# Variants of a minibinder against the exodeoxyribonuclease 7 small subunit

The target was the exodeoxyribonuclease 7 small subunit from Bacteroidota.

Target sequence: MDKQLSYTSAFEELQTIVEEIEDGEITVDELSNKVKRAALLIKICKSKLTETEADVNKILEDLDNENLKEDE

Starting binder sequence: SVAERLLRRAEEFVKEVEREAEEEDELGRLALYLLIYQFLVEFMALRITAKAMGMSDEEYERRFDELVEEYRKIVEKQLELLRRRR

Structure prediction before any mutation:
């Protein structure tokens, strides 16, 4: 459910997988699947963060332009 | 271990950026927290890569240092932009 996989859910699952990989609590067979899942979660997290960052940076840029116009 | 030491260093960096975020309005705080989250995702990617590829402790720490330096510069740039807004 793509709509239901929020940044928070993806980040929490990614963190769990990272801990499992580091602790060695997974089998060799599970490692490949967990790494593939983690790679997907990383892409999801990066995508959501990049989208929000672009929006925020645009707002900040617009505010800078307004300030420059006001000062003139 | 290296992993534990680097996790602690990552937490310290996050706290540094959080202290800067506390001095900002809601928009500035959001901008800095986004950088924190981006850093954390990159660090988790590095942690997986280090384990999956059997990365040496020296290479792991070197790549971590590069990641922190990259984000420190990005945070510095963001703070400069936020100060200009005031």
């Amino acid at each position: 459910m793509d709509k239901q996989l929020s940044y928070t859910s993806a980040f929490e699952e990614l963190q769990t997988i990272v801990e499992e990989i580091e602790d060695g609590e997974i089998t060799v067979d599970e490692l490949s699947n967990k790494v593939k899942r983690a790679a997907l979660l990383i892409k999801i997290c990066k995508s959501k963060l990049t989208e929000t960052e672009a929006d925020v940076n645009k707002i900040l840029e617009d505010l800078d332009n307004e300030n420059l116009k006001e000062d003139e | 271990s290296v992993a534990e030491r680097l996790l602690r260093r990552a937490e310290e960096f996050v706290k540094e950026v959080e202290r800067e975020a506390e001095e900002e309005d809601e928009l500035g705080r959001l901008a800095l927290y986004l950088l924190i989250y981006q850093f954390l995702v990159e660090f988790m990617a590095l942690r997986i890569t280090a384990k999956a590829m059997g990365m040496s402790d020296e290479e792991y720490e070197r790549r971590f240092d590069e990641l922190v330096e990259e984000y420190r510069k990005i945070v510095e740039k963001q703070l400069e932009l936020l100060r200009r807004r005031r």

All structures and binding outcomes described here were predicted by computation, and none was measured in an experiment.

## Design 1: Val41→Leu/Met44→Tyr

The double mutant Val41→Leu/Met44→Tyr was predicted to bind more weakly than the starting binder, which remained the parent sequence. On the binder's second helix, Val41 had touched target Phe11, Ile42, Cys45 and Lys46, while Met44 had lain against target Phe11, Leu14, Gln15 and Val18. The mutant could not be placed reliably on the target. Larger side chains may have crowded this mostly hydrophobic surface, but their effects could not be separated.

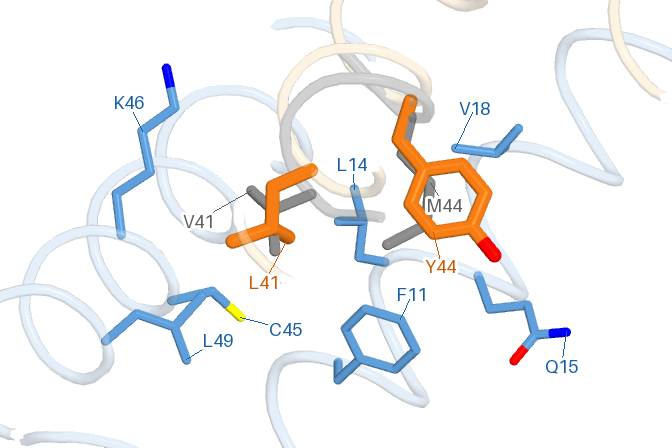
Val41→Leu/Met44→Tyr, with old side chains in gray, new ones in orange, and target residues including Phe11, Val18 and Cys45 in blue. Each close-up shows one of several predicted models, with close polar atoms joined by dashes; some don't hold up in repeat predictions, and the text doesn't count them.

## Design 2: Gln38→Tyr

Gln38→Tyr left predicted binding essentially unchanged and was not adopted. The glutamine, on the second helix, had rested against target Leu49 and hydrogen-bonded to target Glu53. Tyrosine preserved both interactions and added hydrogen bonds to target Thr50, including its backbone. These brought no evident benefit, perhaps because they only replaced bonds to water.

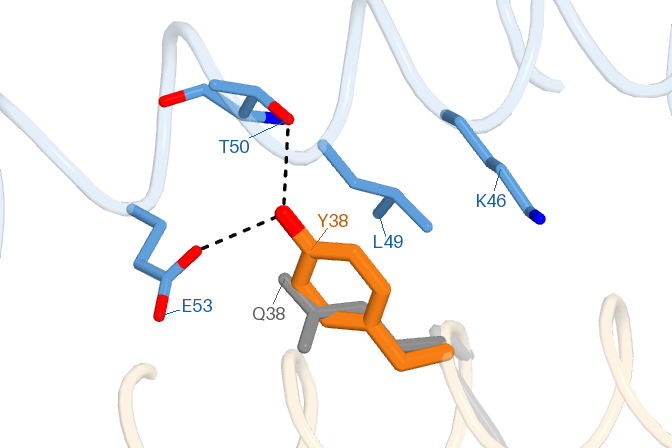
Gln38→Tyr beside target Lys46, Leu49, Thr50 and Glu53.

## Design 3: Ile74→Arg

Ile74→Arg was predicted to boost binding and entered the parent sequence. Isoleucine at this position on the third helix had made no persistent contact with the target, whereas arginine formed a salt bridge with target Glu53. Its length and positive charge probably let it engage an acidic group of little use to a shorter, nonpolar side chain.

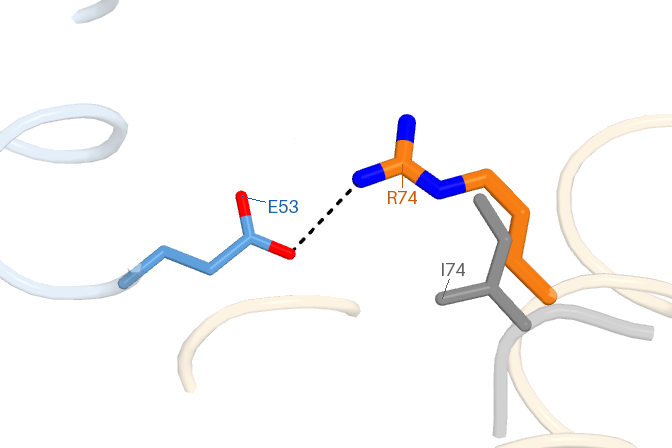
Ile74→Arg with target Glu53.

## Design 4: Gln38→Met

With Gln38→Met, predicted affinity decreased sharply, so glutamine stayed. No dependable model of the complex emerged to show what replaced the contacts with target Leu49 and Glu53. Methionine resembles glutamine in size but lacks its amide, which suggested that the ability to donate a hydrogen bond to Glu53, shared by tyrosine, mattered here.

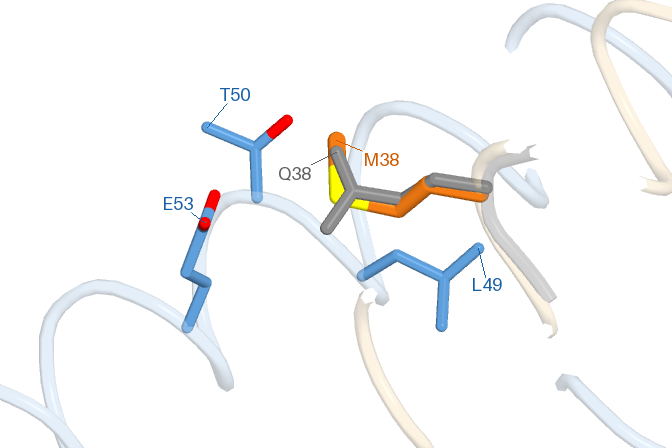
Gln38→Met with target Leu49, Thr50 and Glu53.

## Design 5: Tyr37→Gln/Leu40→Lys/Ile48→Leu

The calculation favored Tyr37→Gln/Leu40→Lys/Ile48→Leu, and all three second-helix mutations were carried forward. Binder Tyr37 had contacted target Phe11 and Leu49; glutamine kept Leu49 and hydrogen-bonded to target Tyr7. Binder Lys40 leaned on Phe11 as leucine had, presumably through the hydrocarbon part of its side chain. Residue 48 shifted from target Val18 and Ile21 to Val35 and Ala38.

Elsewhere, binder Ala45 met target Ile42, and binder Arg74 lost its salt bridge. The new hydrogen bond may have helped, but no single mutation could be credited.

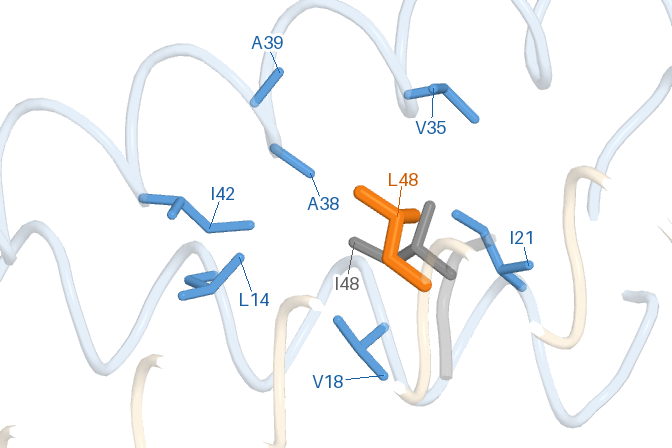
Ile48→Leu among target residues including Val18, Ile21, Val35 and Ala38.

## Design 6: Arg9→Lys/Val41→Ile

Predicted binding was greatly reduced by Arg9→Lys/Val41→Ile, and the pair was discarded. Position 9, on the binder's first helix, had no lasting target contact with either side chain. Ile41 retained valine's contacts with target Phe11, Cys45 and Lys46 but lost one that valine made with target Tyr7 in this parent sequence. The extra carbon may have fitted poorly, although so small a change in contacts did not explain the size of the drop.

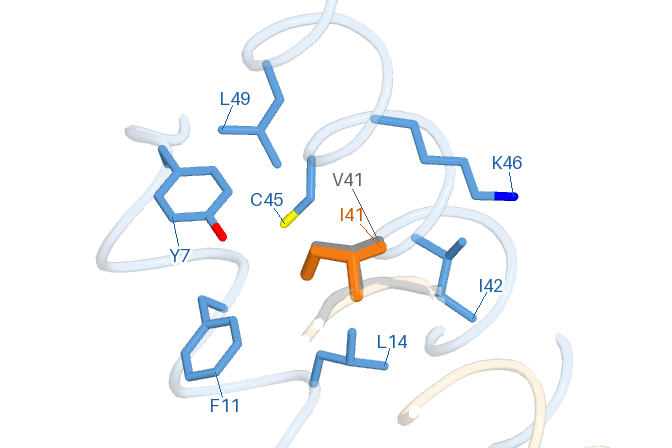
Val41→Ile with target residues including Tyr7, Phe11, Cys45 and Lys46.

## Design 7: Met44→Gln

The Met44→Gln design was predicted to bind far more weakly, and methionine was retained. Methionine had spanned target Phe11, Leu14, Gln15 and Val18, while glutamine reached only Phe11 and Leu14. Burying an amide against nonpolar groups sacrifices its hydrogen bonds to water, and that cost, together with the reduced coverage, probably accounted for the loss.

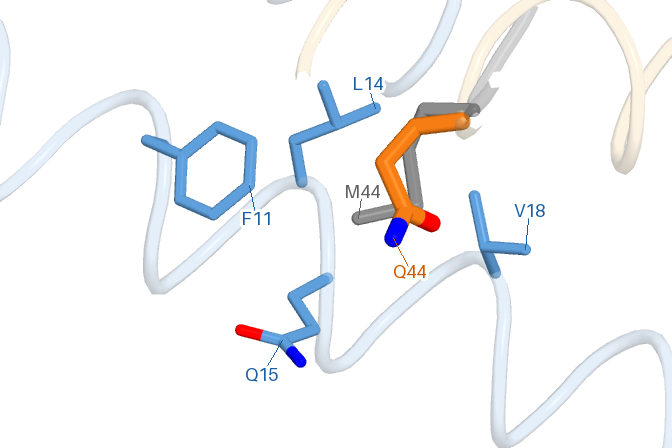
Met44→Gln beside target Phe11, Leu14, Gln15 and Val18.

## Design 8: Leu27→Met/Met44→Ser

Leu27→Met/Met44→Ser was disfavored by the calculation and was not kept. The binder sat differently on the target. Its residue 27, on the second helix, moved from target Ile59 and Leu60 to Leu31, and Ser44 left methionine's patch and merely grazed target Leu49. Removing a hydrophobic anchor may have permitted the rearrangement, though either mutation could have contributed.

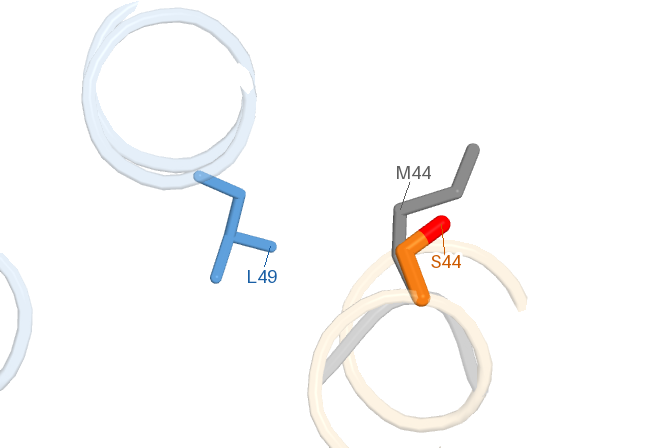
Met44→Ser near target Leu49, with the old binder superimposed on the new pose.

## Design 9: Ala3→Arg

Predicted affinity increased with Ala3→Arg, which joined the parent sequence. Alanine, near the start of the first helix, had no consistent partner on the target. Arginine lay along target Glu22 and formed a salt bridge with it. As at position 74, a long cationic side chain appeared to extend the interface from a flanking helix.

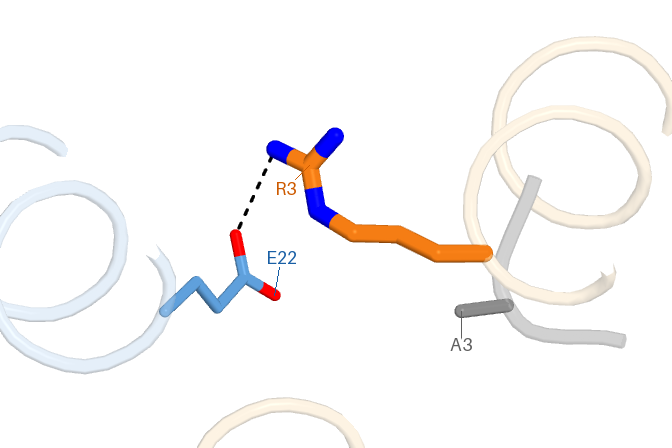
Ala3→Arg with target Glu22.

## Design 10: Arg19→Lys/Leu27→Gln/Val41→Leu

Together, Arg19→Lys/Leu27→Gln/Val41→Leu were predicted to diminish binding, leaving the parent sequence as it was. Binder position 19 had no stable target contact before or after. Gln27 exchanged leucine's contacts with target Ile59 and Leu60 for Leu63. Leu41 lost target Tyr7 but reached Ile42 and Leu49, while binder Ala45 lost touch with Ile42. Either polarity at position 27 or added bulk at position 41 could have been responsible.

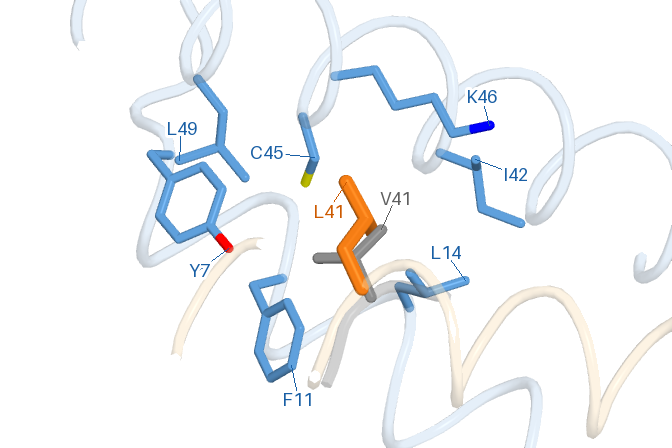
Val41→Leu among target residues including Tyr7, Phe11, Ile42 and Leu49.

## Design 11: Lys40→Arg/Met44→Ser

Lys40→Arg/Met44→Ser reduced predicted binding and was set aside. Arg40 maintained the contact with target Phe11. Ser44 touched target Leu14 and hydrogen-bonded to Gln15, but no longer reached Phe11 or Val18. The serine was not tested alone, yet the result agreed with Met44→Gln in suggesting that a polar side chain could not replace methionine's hydrophobic coverage.

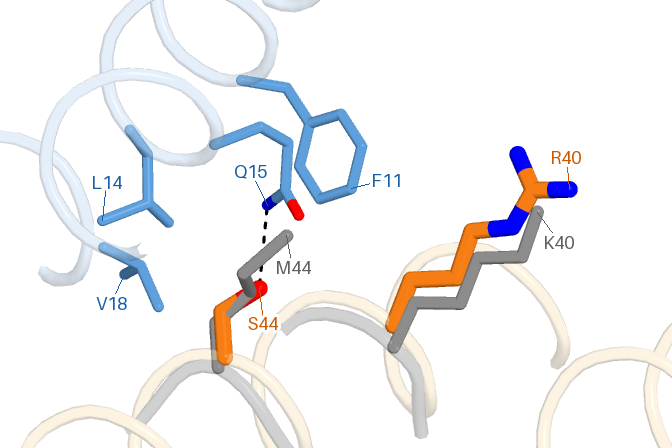
Lys40→Arg/Met44→Ser with target Phe11, Leu14, Gln15 and Val18.

## Design 12: Arg9→Lys

With Arg9→Lys alone, predicted binding was about the same, and arginine was kept. Neither side chain steadily engaged the target. The salt bridge from binder Arg74 to target Glu53 reappeared without evident gain. Although the parent sequence had since acquired Arg3, this neutral result pointed to Val41→Ile as the likely cause of the large loss in design 6.

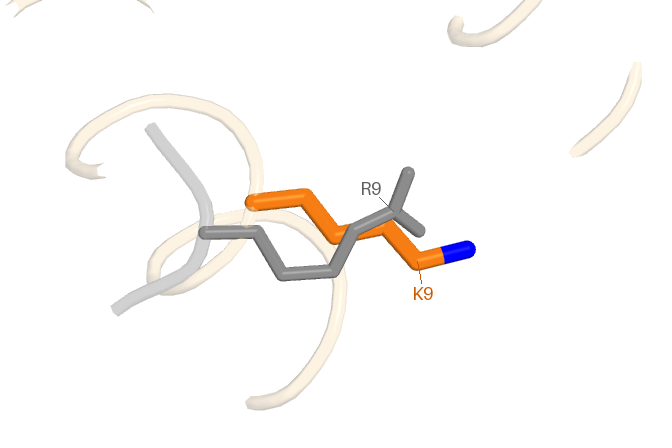
Arg9→Lys, with no target residue near enough to be drawn.

## Design 13: Gln38→Ile

The calculation strongly disfavored Gln38→Ile, which was dropped. Isoleucine touched target Leu49 and Glu53 but could not hydrogen-bond to the glutamate, and binder Leu27 lost contact with target Ile59. Both nonpolar replacements at position 38 had thus fared badly, whereas tyrosine was tolerated. Covering a carboxylate without supplying a hydrogen-bond donor was the likely penalty.

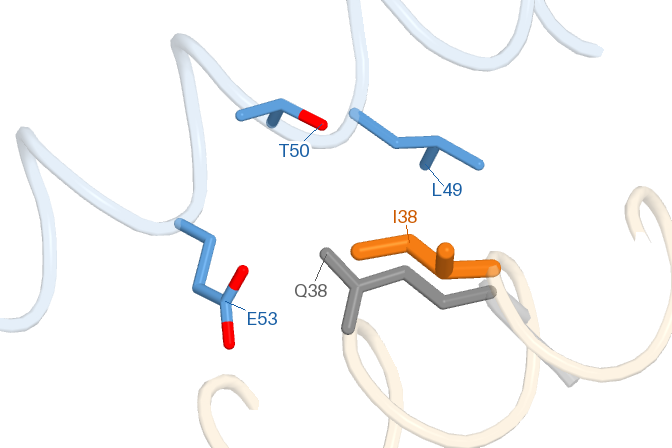
Gln38→Ile beside target Leu49, Thr50 and Glu53.

## Design 14: Glu42→Asp/Leu48→Ile

The Glu42→Asp/Leu48→Ile design was predicted to bind more tightly and became the parent sequence. On the second helix, the shorter Asp42 preserved the salt bridge with target Lys46 and also nestled against that residue. Position 48, restored to isoleucine, moved from target Ala38 back to Val18 and Ile21.

Binder Val41 replaced Ala45 against target Ile42, and binder Arg74 again paired with target Glu53. A closer fit at either mutated site could have explained the gain.

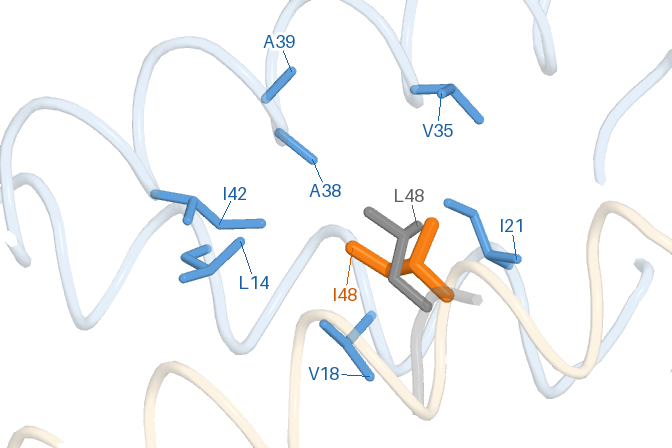
Leu48→Ile with target residues including Val18, Ile21 and Ala38.

## Design 15: Leu34→Met/Leu35→Phe/Arg47→Met

Predicted affinity decreased with Leu34→Met/Leu35→Phe/Arg47→Met, and none of these second-helix mutations was retained. Met34 traded target Val56 for Leu49, and Phe35 pressed against target Glu53, which leucine had only brushed. Met47 kept target Val18 but lost arginine's salt bridge with Glu22, while binder Ala45 regained target Ile42. The missing charge pair was a plausible cause, as was a nonpolar ring beside a carboxylate.

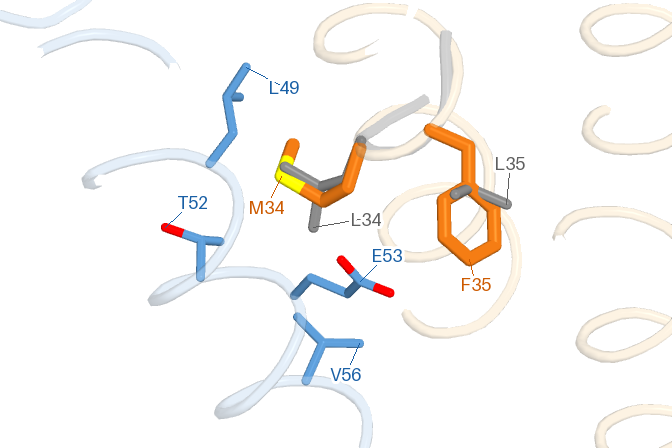
Leu34→Met/Leu35→Phe with target Leu49, Thr52, Glu53 and Val56.

## Design 16: Leu34→Tyr/Val41→Ala/Arg47→Lys

Leu34→Tyr/Val41→Ala/Arg47→Lys was predicted to diminish binding severely and was rejected. Tyr34 gained target Leu49 but lost Glu53 and Val56. Ala41 kept only a glancing contact with target Lys46, and Lys47 touched target Val18 and Glu22 without a salt bridge.

Binder Gln37, Lys40 and Lys51 also lost interactions with target Tyr7, Phe11 and Glu22, respectively, and new contacts from binder Leu35, Ala45 and Ile48 evidently did not compensate. Alanine may have left a central cavity, though its effect was not isolated.

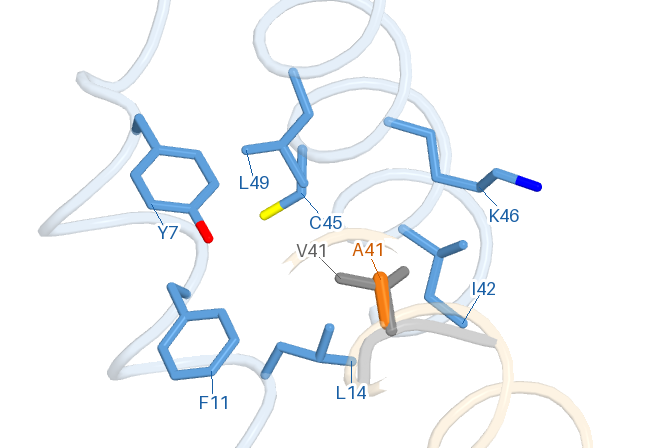
Val41→Ala among target residues including Phe11, Ile42, Cys45 and Lys46.

## Design 17: Glu12→Lys/Glu20→Leu/Gln37→Asp

Glu12→Lys/Glu20→Leu/Gln37→Asp made no appreciable difference to predicted binding, so the parent sequence stood. Positions 12 and 20, on the binder's first helix, made no regular target contact in either form. Asp37 reproduced glutamine's hydrogen bond to target Tyr7 and its contact with Leu49, suggesting that either side chain could partner the tyrosine hydroxyl.

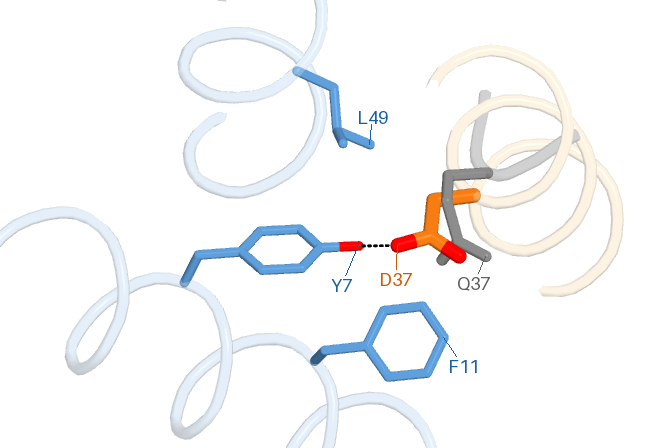
Gln37→Asp beside target Tyr7, Phe11 and Leu49.

## The combined mutations: Ala3→Arg/Tyr37→Gln/Leu40→Lys/Glu42→Asp/Ile74→Arg

Design 14 ranked highest overall. It was predicted to bind far more tightly than the starting binder, and its interface was modelled with confidence.

Final binder sequence: SVRERLLRRAEEFVKEVEREAEEEDELGRLALYLLIQQFKVDFMALRITAKAMGMSDEEYERRFDELVEEYRKRVEKQLELLRRRR

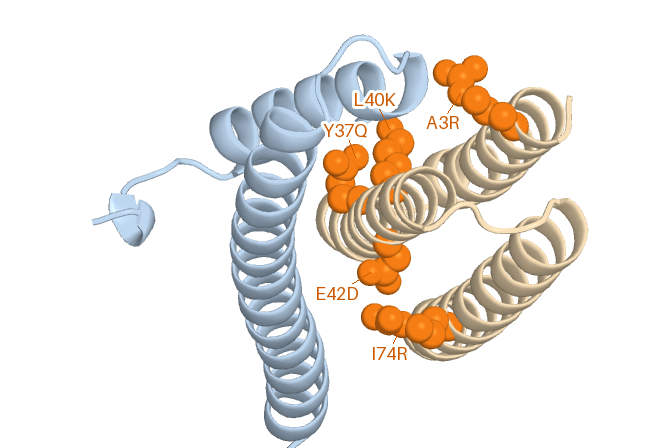
The whole final complex, with the target in pale blue, the binder in pale orange and side chains that differ from the start as orange spheres.

## What the predictions favored

The predictions favored a binder whose second helix laid well-fitted hydrophobic side chains along the target's helices. Binder Val41 and Met44 occupied the center around target Phe11. Binder Ile48 covered target Val18 and Ile21 at one end, while binder Leu27, Leu30, Leu34 and, from the third helix, Leu82 covered the region of target Val56 and Leu60 at the other.

Around this core, the preferred designs offered a hydrogen-bond donor at position 38 for target Glu53, a polar partner at 37 for target Tyr7, and an acidic residue at 42 for target Lys46. Binder arginines paired with target Glu22 from positions 3 and 47, with Asp64 from 85 and, less consistently, with Glu53 from 74.

The clearest changes to avoid were nonpolar residues at binder position 38 and polar replacements for Met44. Every design that enlarged or shrank binder Val41, or replaced Leu27, Leu34 or Arg47, was also disfavored, although each carried other mutations as well.